# Side-chain replacements in a minibinder against a But2 domain protein

The starting design is an 81-residue minibinder that lays its strands against the strands and neighboring loops of its target, the ubiquitin 3 binding protein But2 C-terminal domain-containing protein from Endocarpon pusillum. All structures and binding changes described here are computational predictions, with nothing measured at the bench.

Target sequence: MHFTAAAISTLATLGFISASPTPMAAPADLAARACTTIQPAYISYFEKATPTESTSGFGNYRLARTGGPNSNTIKSAFRFDNIPAGATGCMLQFRLGAGQEPAVGANDASLFTVEGQVDETTNWNNQPIKDAQVSSLQFPTTRAPEAYETIVYASTCPESGSVSFLLEESDWQQNAGSIAFRQGPASGFSMIYNC

Starting binder sequence: MKVRVSYLSNNKKEEVVVDIDDGETKVVEFEPDGIEVTLKNKDDELTVKVGDEEKSASSGFIDIEVETDDGAVIIFVEIED

At one side of the interface, binder Leu8, Ser9 and Asn10 meet the target around Thr66 and Asn72, while binder Lys13 pairs with target Glu47. Binder strands 7 and 8 supply Phe61, Asp63, Ile74, Phe76 and Glu78, which cover the target from Ser178 to Arg182, along with Asn60, Arg62 and Val104. Each candidate is built on, and compared with, the best design so far, called the reference.

## Glutamate 78 to aspartate

Binder Glu78, on strand 8, hydrogen-bonds to target Asn60 and forms a salt bridge with target Arg182. With aspartate here, the candidate is predicted to bind more weakly than the reference. Both interactions survive, although binder Lys13 loses touch with target Ala49. The shorter side chain may hold the same partners with poorer geometry.

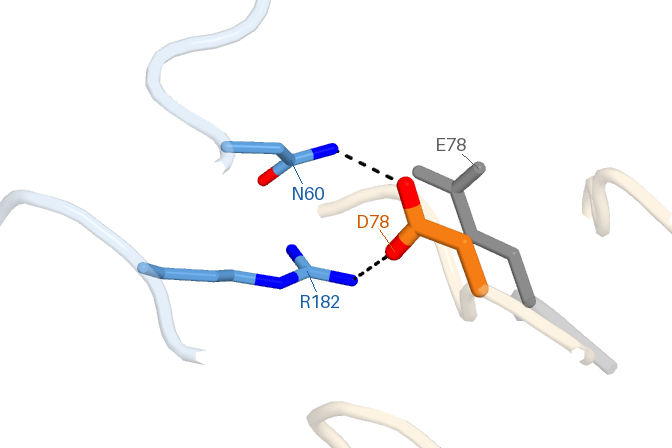
Glutamate 78 to aspartate beside target Asn60 and Arg182, with the old side chain gray, the new one orange and target residues blue. Each close-up shows one of several predicted models, with close polar atoms joined by dashes; some don't hold up in repeat predictions, and the text doesn't count them.

## Glutamate 65 to asparagine and glutamate 78 to isoleucine

Binder Glu65, on strand 7, grazes target Val104, Gly105, Ala176 and Gly177, while Glu78 holds target Asn60 and Arg182. With both replacements applied, predicted binding is reduced. The candidate has no reliable placement on the target. Isoleucine cannot make glutamate's polar interactions, a plausible cost, but the two effects cannot be separated.

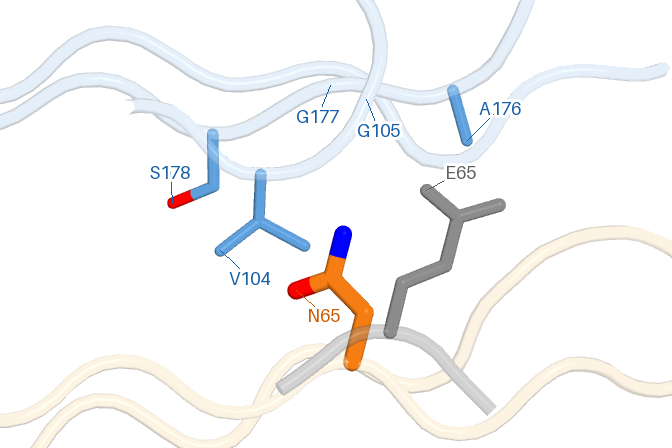
Glutamate 65 to asparagine, with target Val104, Gly105, Ala176, Gly177 and Ser178.

## Isoleucine 64 to alanine and glutamate 65 to aspartate

These strand 7 neighbors both make only glancing contact with the target around Val104. Replacing them is expected to strongly disfavor complex formation, and the binding mode becomes uncertain. Alanine and aspartate are both poorer strand formers than the residues they replace, so the binder's own sheet may suffer.

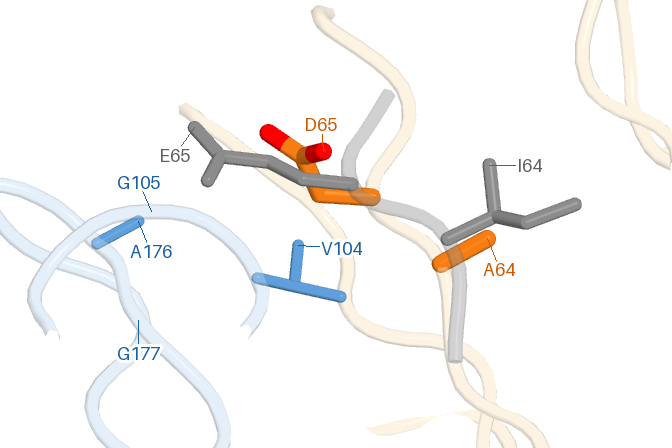
Isoleucine 64 to alanine and glutamate 65 to aspartate, near target Val104, Gly105, Ala176 and Gly177.

## Isoleucine 62 to threonine and glutamate 78 to aspartate

Binder Ile62, on strand 7, just reaches target Glu101, and Glu78 engages target Asn60 and Arg182. This candidate is predicted to bind much more weakly than the reference, with no dependable pose. Asp78 alone costs less, which suggests that Thr62 adds to the damage, perhaps by weakening hydrophobic packing within the binder.

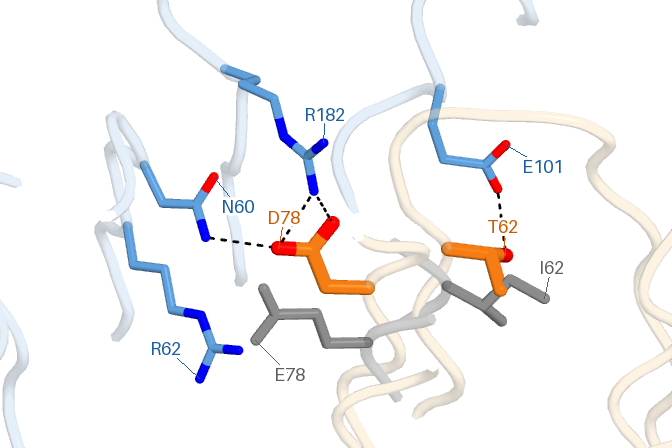
Isoleucine 62 to threonine and glutamate 78 to aspartate, with target Asn60, Arg62, Glu101 and Arg182.

## Serine 6 to aspartate

Binder Ser6, on strand 1, lies at the edge of contact with target Arg62. With aspartate in its place, predicted binding is greatly enhanced. Asp6 forms a salt bridge with that arginine, which probably explains the gain and outweighs a new close approach between binder Lys13 and the same positive charge. This candidate becomes the reference.

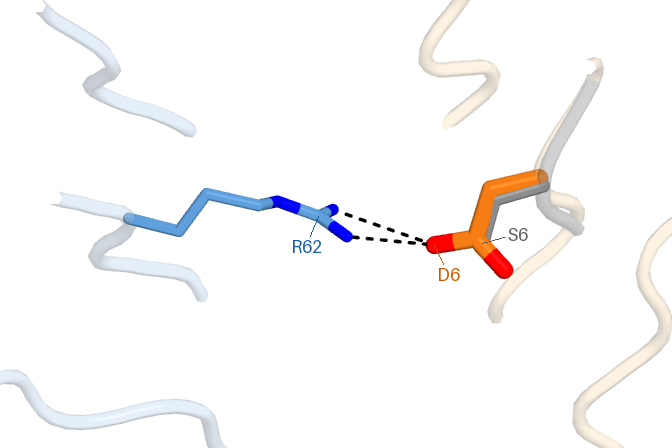
Serine 6 to aspartate, next to target Arg62.

## Asparagine 10 to proline

In a binder loop, Asn10 hydrogen-bonds to target Thr66, rests against Asn70 and makes a backbone hydrogen bond with Asn72. Proline is computed to strongly disfavor complex formation, leaving no trustworthy pose. It has neither a side-chain amide nor a backbone NH, and it restricts the backbone, so it probably cannot sustain this polar network.

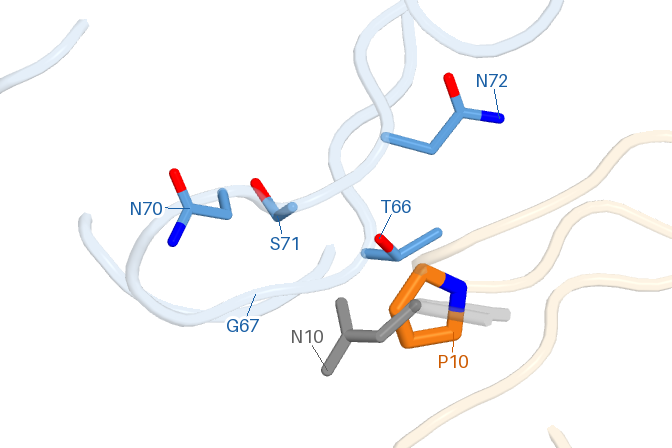
Asparagine 10 to proline, with target Thr66, Gly67, Asn70, Ser71 and Asn72.

## Lysine 12 to valine

Binder Lys12, on strand 2, only brushes target Asn72. The valine candidate is predicted to bind much more weakly than the reference. Valine keeps that marginal contact, and the only other changes remove like-charge approaches, so the contacts do not explain the result.

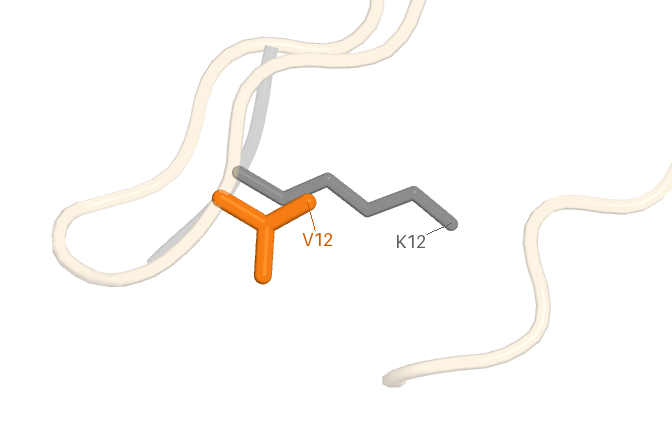
Lysine 12 to valine, with no target residue close enough to be drawn.

## Phenylalanine 61 to glycine and phenylalanine 76 to valine

Both binder rings lie against target Ala180, and Phe76 also covers target Arg62. With the two replacements applied, predicted binding is sharply reduced, and the binder cannot be placed with confidence. Removing so much nonpolar surface probably hollows out the interface, though the share of each ring is unknown.

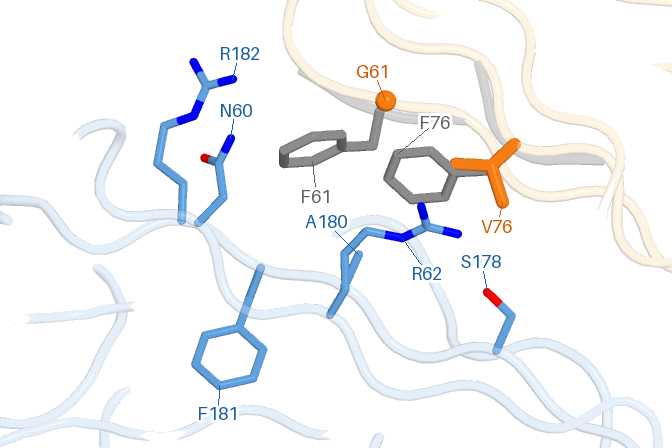
Phenylalanine 61 to glycine and phenylalanine 76 to valine, laid onto the earlier design's pose near target Arg62, Ala180, Phe181 and Arg182.

## Isoleucine 74 to histidine

Binder Ile74, on strand 8, sits against target Ser178. Histidine here is expected to strongly disfavor complex formation. No convincing pose emerges, and I suspect that a flat, polar ring fits poorly in a space suited to an aliphatic side chain.

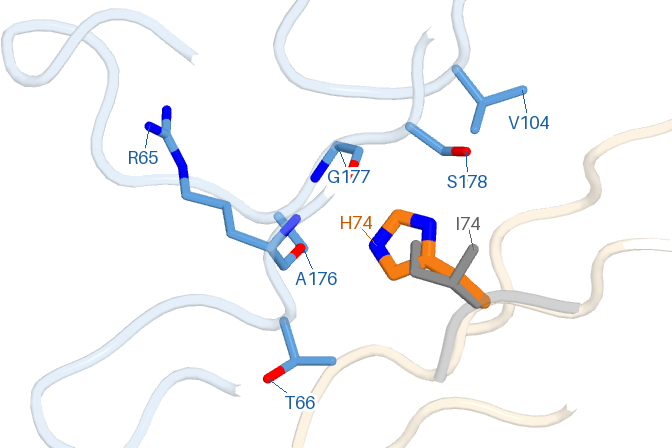
Isoleucine 74 to histidine, laid onto the earlier design's pose among target Thr66, Val104, Gly177 and Ser178.

## Aspartate 81 to proline

The binder's last residue, Asp81, forms a salt bridge with target Arg182. The proline candidate is predicted to bind about as strongly as the reference, which stays in place. Pro81 scarcely meets the arginine, while binder Arg4 gains a hydrogen bond to target Tyr45. Either the terminal salt bridge is worth little or changes elsewhere compensate.

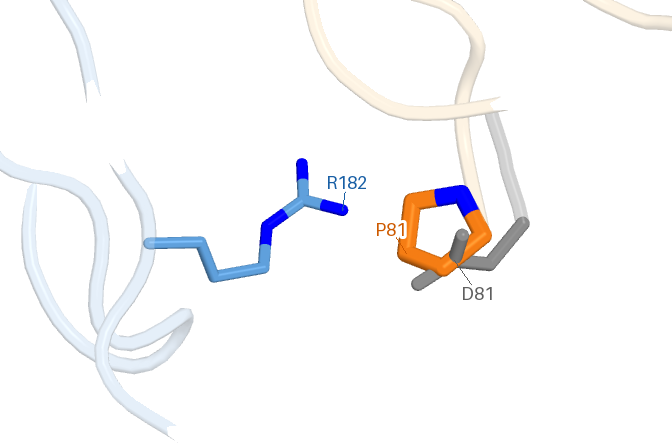
Aspartate 81 to proline, beside target Arg182.

## Glutamate 78 to tryptophan

Here again binder Glu78 starts out bonded to target Asn60 and Arg182. With tryptophan, predicted binding is greatly reduced, and the arrangement of the complex is unresolved. The indole adds bulk and removes the charge. Together with the aspartate result, this suggests that both the charge and the reach of glutamate matter.

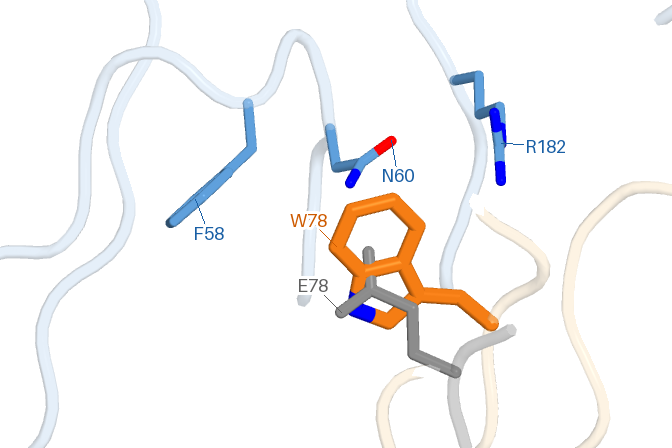
Glutamate 78 to tryptophan, with target Phe58, Asn60 and Arg182.

## Aspartate 63 to tyrosine

Binder Asp63, on strand 7, touches target Val104 and hydrogen-bonds to Ser178, but lies near the like charge of target Glu101. Tyrosine is computed to strongly disfavor complex formation. It contacts target Glu101 and Ala180 and makes a backbone hydrogen bond with Glu101, yet the whole binder shifts. Binder Leu8 leaves target Thr66 and Asn72, and binder Ser9 loses its bond to Asn72. The ring seems too large for the original pose.

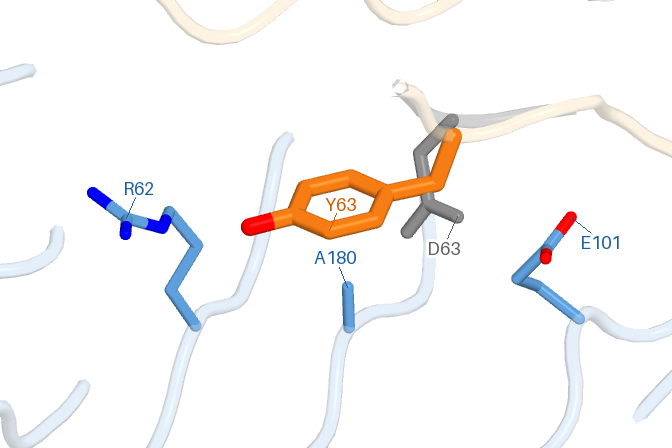
Aspartate 63 to tyrosine, with the old binder laid onto the new pose near target Arg62, Glu101 and Ala180.

## Leucine 8 to isoleucine and phenylalanine 76 to glutamine

Binder Leu8 nestles among target Thr66, Asn72 and Ile74, while Phe76 covers target Arg62 and Ala180. This candidate is predicted to bind much more weakly than the reference. Ile8 retains only target Ile74, and Gln76 only target Arg62. A new salt bridge from binder Glu78 to Arg62 apparently cannot offset the lost packing, for which either replacement could be chiefly responsible.

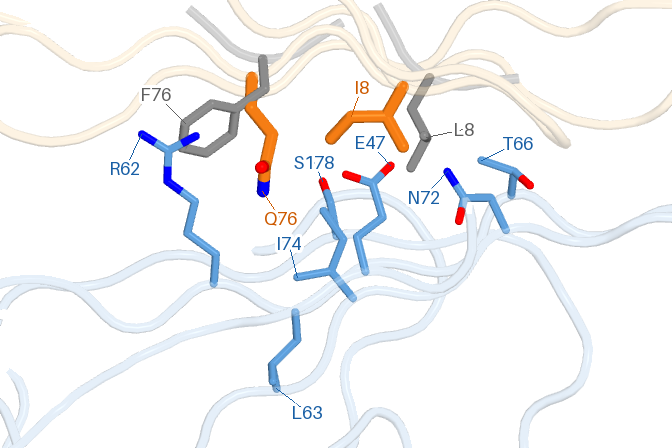
Leucine 8 to isoleucine and phenylalanine 76 to glutamine, with target Arg62, Thr66, Asn72, Ile74 and Ser178.

## Isoleucine 62 to histidine

Binder Ile62 has only its faint contact with target Glu101. With histidine there, predicted binding is sharply reduced. His62 gains a hydrogen bond to Glu101, but binder Lys13 loses target Ala49 and binder Asp81 loses its salt bridge to target Arg182. As with threonine, a polar residue may disturb the packing that supports strand 7.

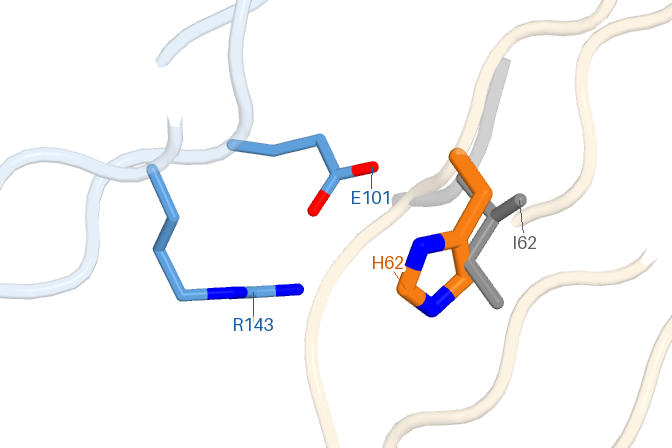
Isoleucine 62 to histidine, with target Glu101 and Arg143.

## Leucine 8 to glutamate

On strand 1, binder Leu8 fills the space between target Thr66, Asn72 and Ile74. Glutamate is expected to strongly disfavor complex formation, and the modelled pose is unreliable. Burying a carboxylate where leucine made a snug nonpolar fit is probably costly, especially with target Glu47 nearby.

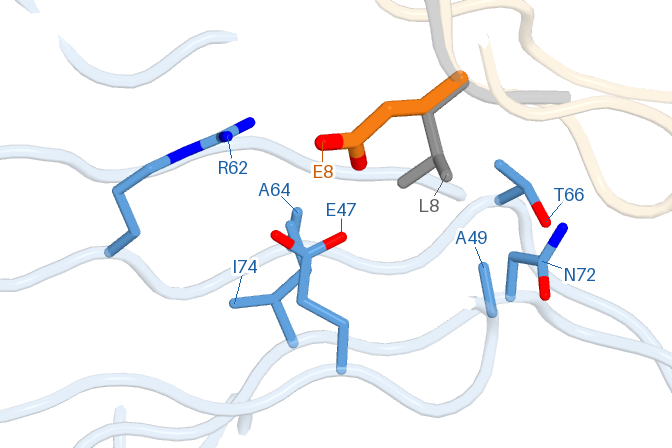
Leucine 8 to glutamate, laid onto the earlier design's pose near target Glu47, Thr66, Asn72 and Ile74.

## Glutamate 65 to leucine

In the current reference, binder Glu65 leans on target Val104. The leucine candidate is predicted to bind more strongly. Leu65 keeps that contact and adds target Ala176 and Gly177, while binder Asp63 loses its packing with target Ser178 and its closeness to Glu101. This nonpolar patch seems to prefer a hydrocarbon side chain, consistent with the poorer showing of the candidates carrying Asn65 or Asp65. Leu65 joins Asp6 in the new reference.

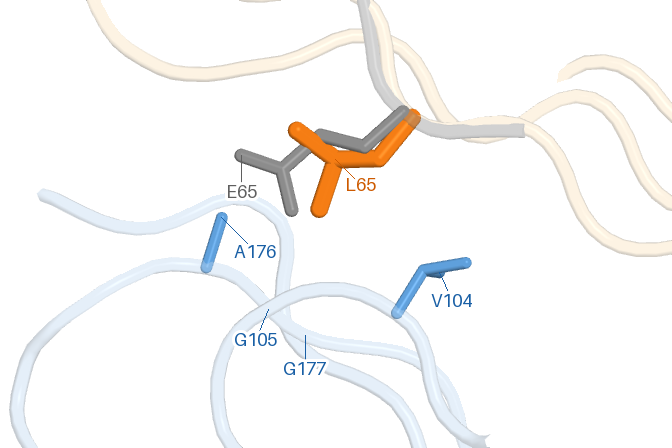
Glutamate 65 to leucine, against target Val104, Gly105, Ala176 and Gly177.

## Asparagine 11 to glutamate and aspartate 63 to leucine

Binder Asn11, in a loop, skims target Asn72, while Asp63 touches target Val104 and hydrogen-bonds to Ser178. With both replacements applied, predicted binding is enhanced. Glu11 remains peripheral. Leu63 gives up the bond to Ser178 but fits against target Glu101, Val104, Ser178 and Ile179, with a backbone hydrogen bond to Glu101. Like-charge approaches from binder Asp6 to target Glu47 and from binder Lys13 to target Arg62 also disappear. Leucine may offer packing without tyrosine's bulk, but neither replacement is tested alone. Both are carried forward.

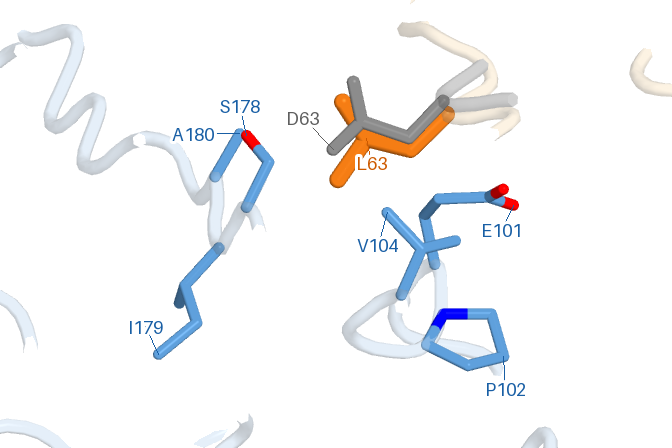
Aspartate 63 to leucine, with target Glu101, Pro102, Val104, Ser178, Ile179 and Ala180.

## Glycine 34 to asparagine and isoleucine 74 to leucine

Binder Gly34, on strand 4, has no consistent contact with the target, while binder Ile74 now meets target Ala64, Thr66 and Ser178. The pair is expected to leave complex formation about unaffected, so the reference stands. Asn34 likewise finds no steady partner. Leu74 preserves the existing contacts and adds target Gly177, suggesting that this site tolerates another aliphatic residue of the same size.

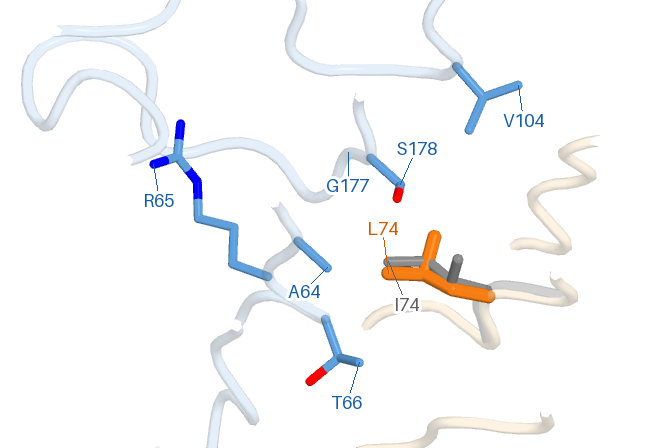
Isoleucine 74 to leucine, with target Ala64, Thr66, Gly177 and Ser178.

## The final design and what the target asks of a binder

The best design carries serine 6 to aspartate, asparagine 11 to glutamate, aspartate 63 to leucine and glutamate 65 to leucine. It is predicted to bind far better than the starting design, with a confidently modelled interface.

Final binder sequence: MKVRVDYLSNEKKEEVVVDIDDGETKVVEFEPDGIEVTLKNKDDELTVKVGDEEKSASSGFILILVETDDGAVIIFVEIED

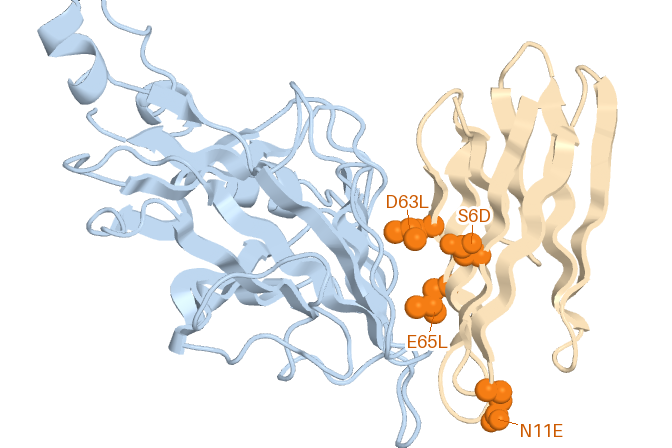
The final complex, with the target pale blue, the binder pale orange and side chains that differ from the start as orange spheres.

The predictions favor a nonpolar center of well-sized side chains. Binder Phe61 and Phe76 cover target Ala180, leucines at 63 and 65 flank target Val104, and isoleucine or leucine at 74 meets target Ala64, Thr66 and Ser178. Binder Leu8 suits the space by target Thr66, Asn72 and Ile74.

Around that center, they favor matched polar groups: binder Asp6 for target Arg62, a full-length glutamate at 78 for target Arg182, and Asn10 for the target loop beginning at Thr66. Binder Lys13 and Lys55 add salt bridges to target Glu47 and Glu101, though neither is tested by replacement.

The changes to avoid, on these predictions, are charge at binder position 8, proline at 10, tyrosine at 63, histidine at 74, bulk or shortening at 78, and stripping out both phenylalanines. Binder Lys12 and Ile62 are also best kept, since replacing them lowers predicted binding even though they hardly reach the target.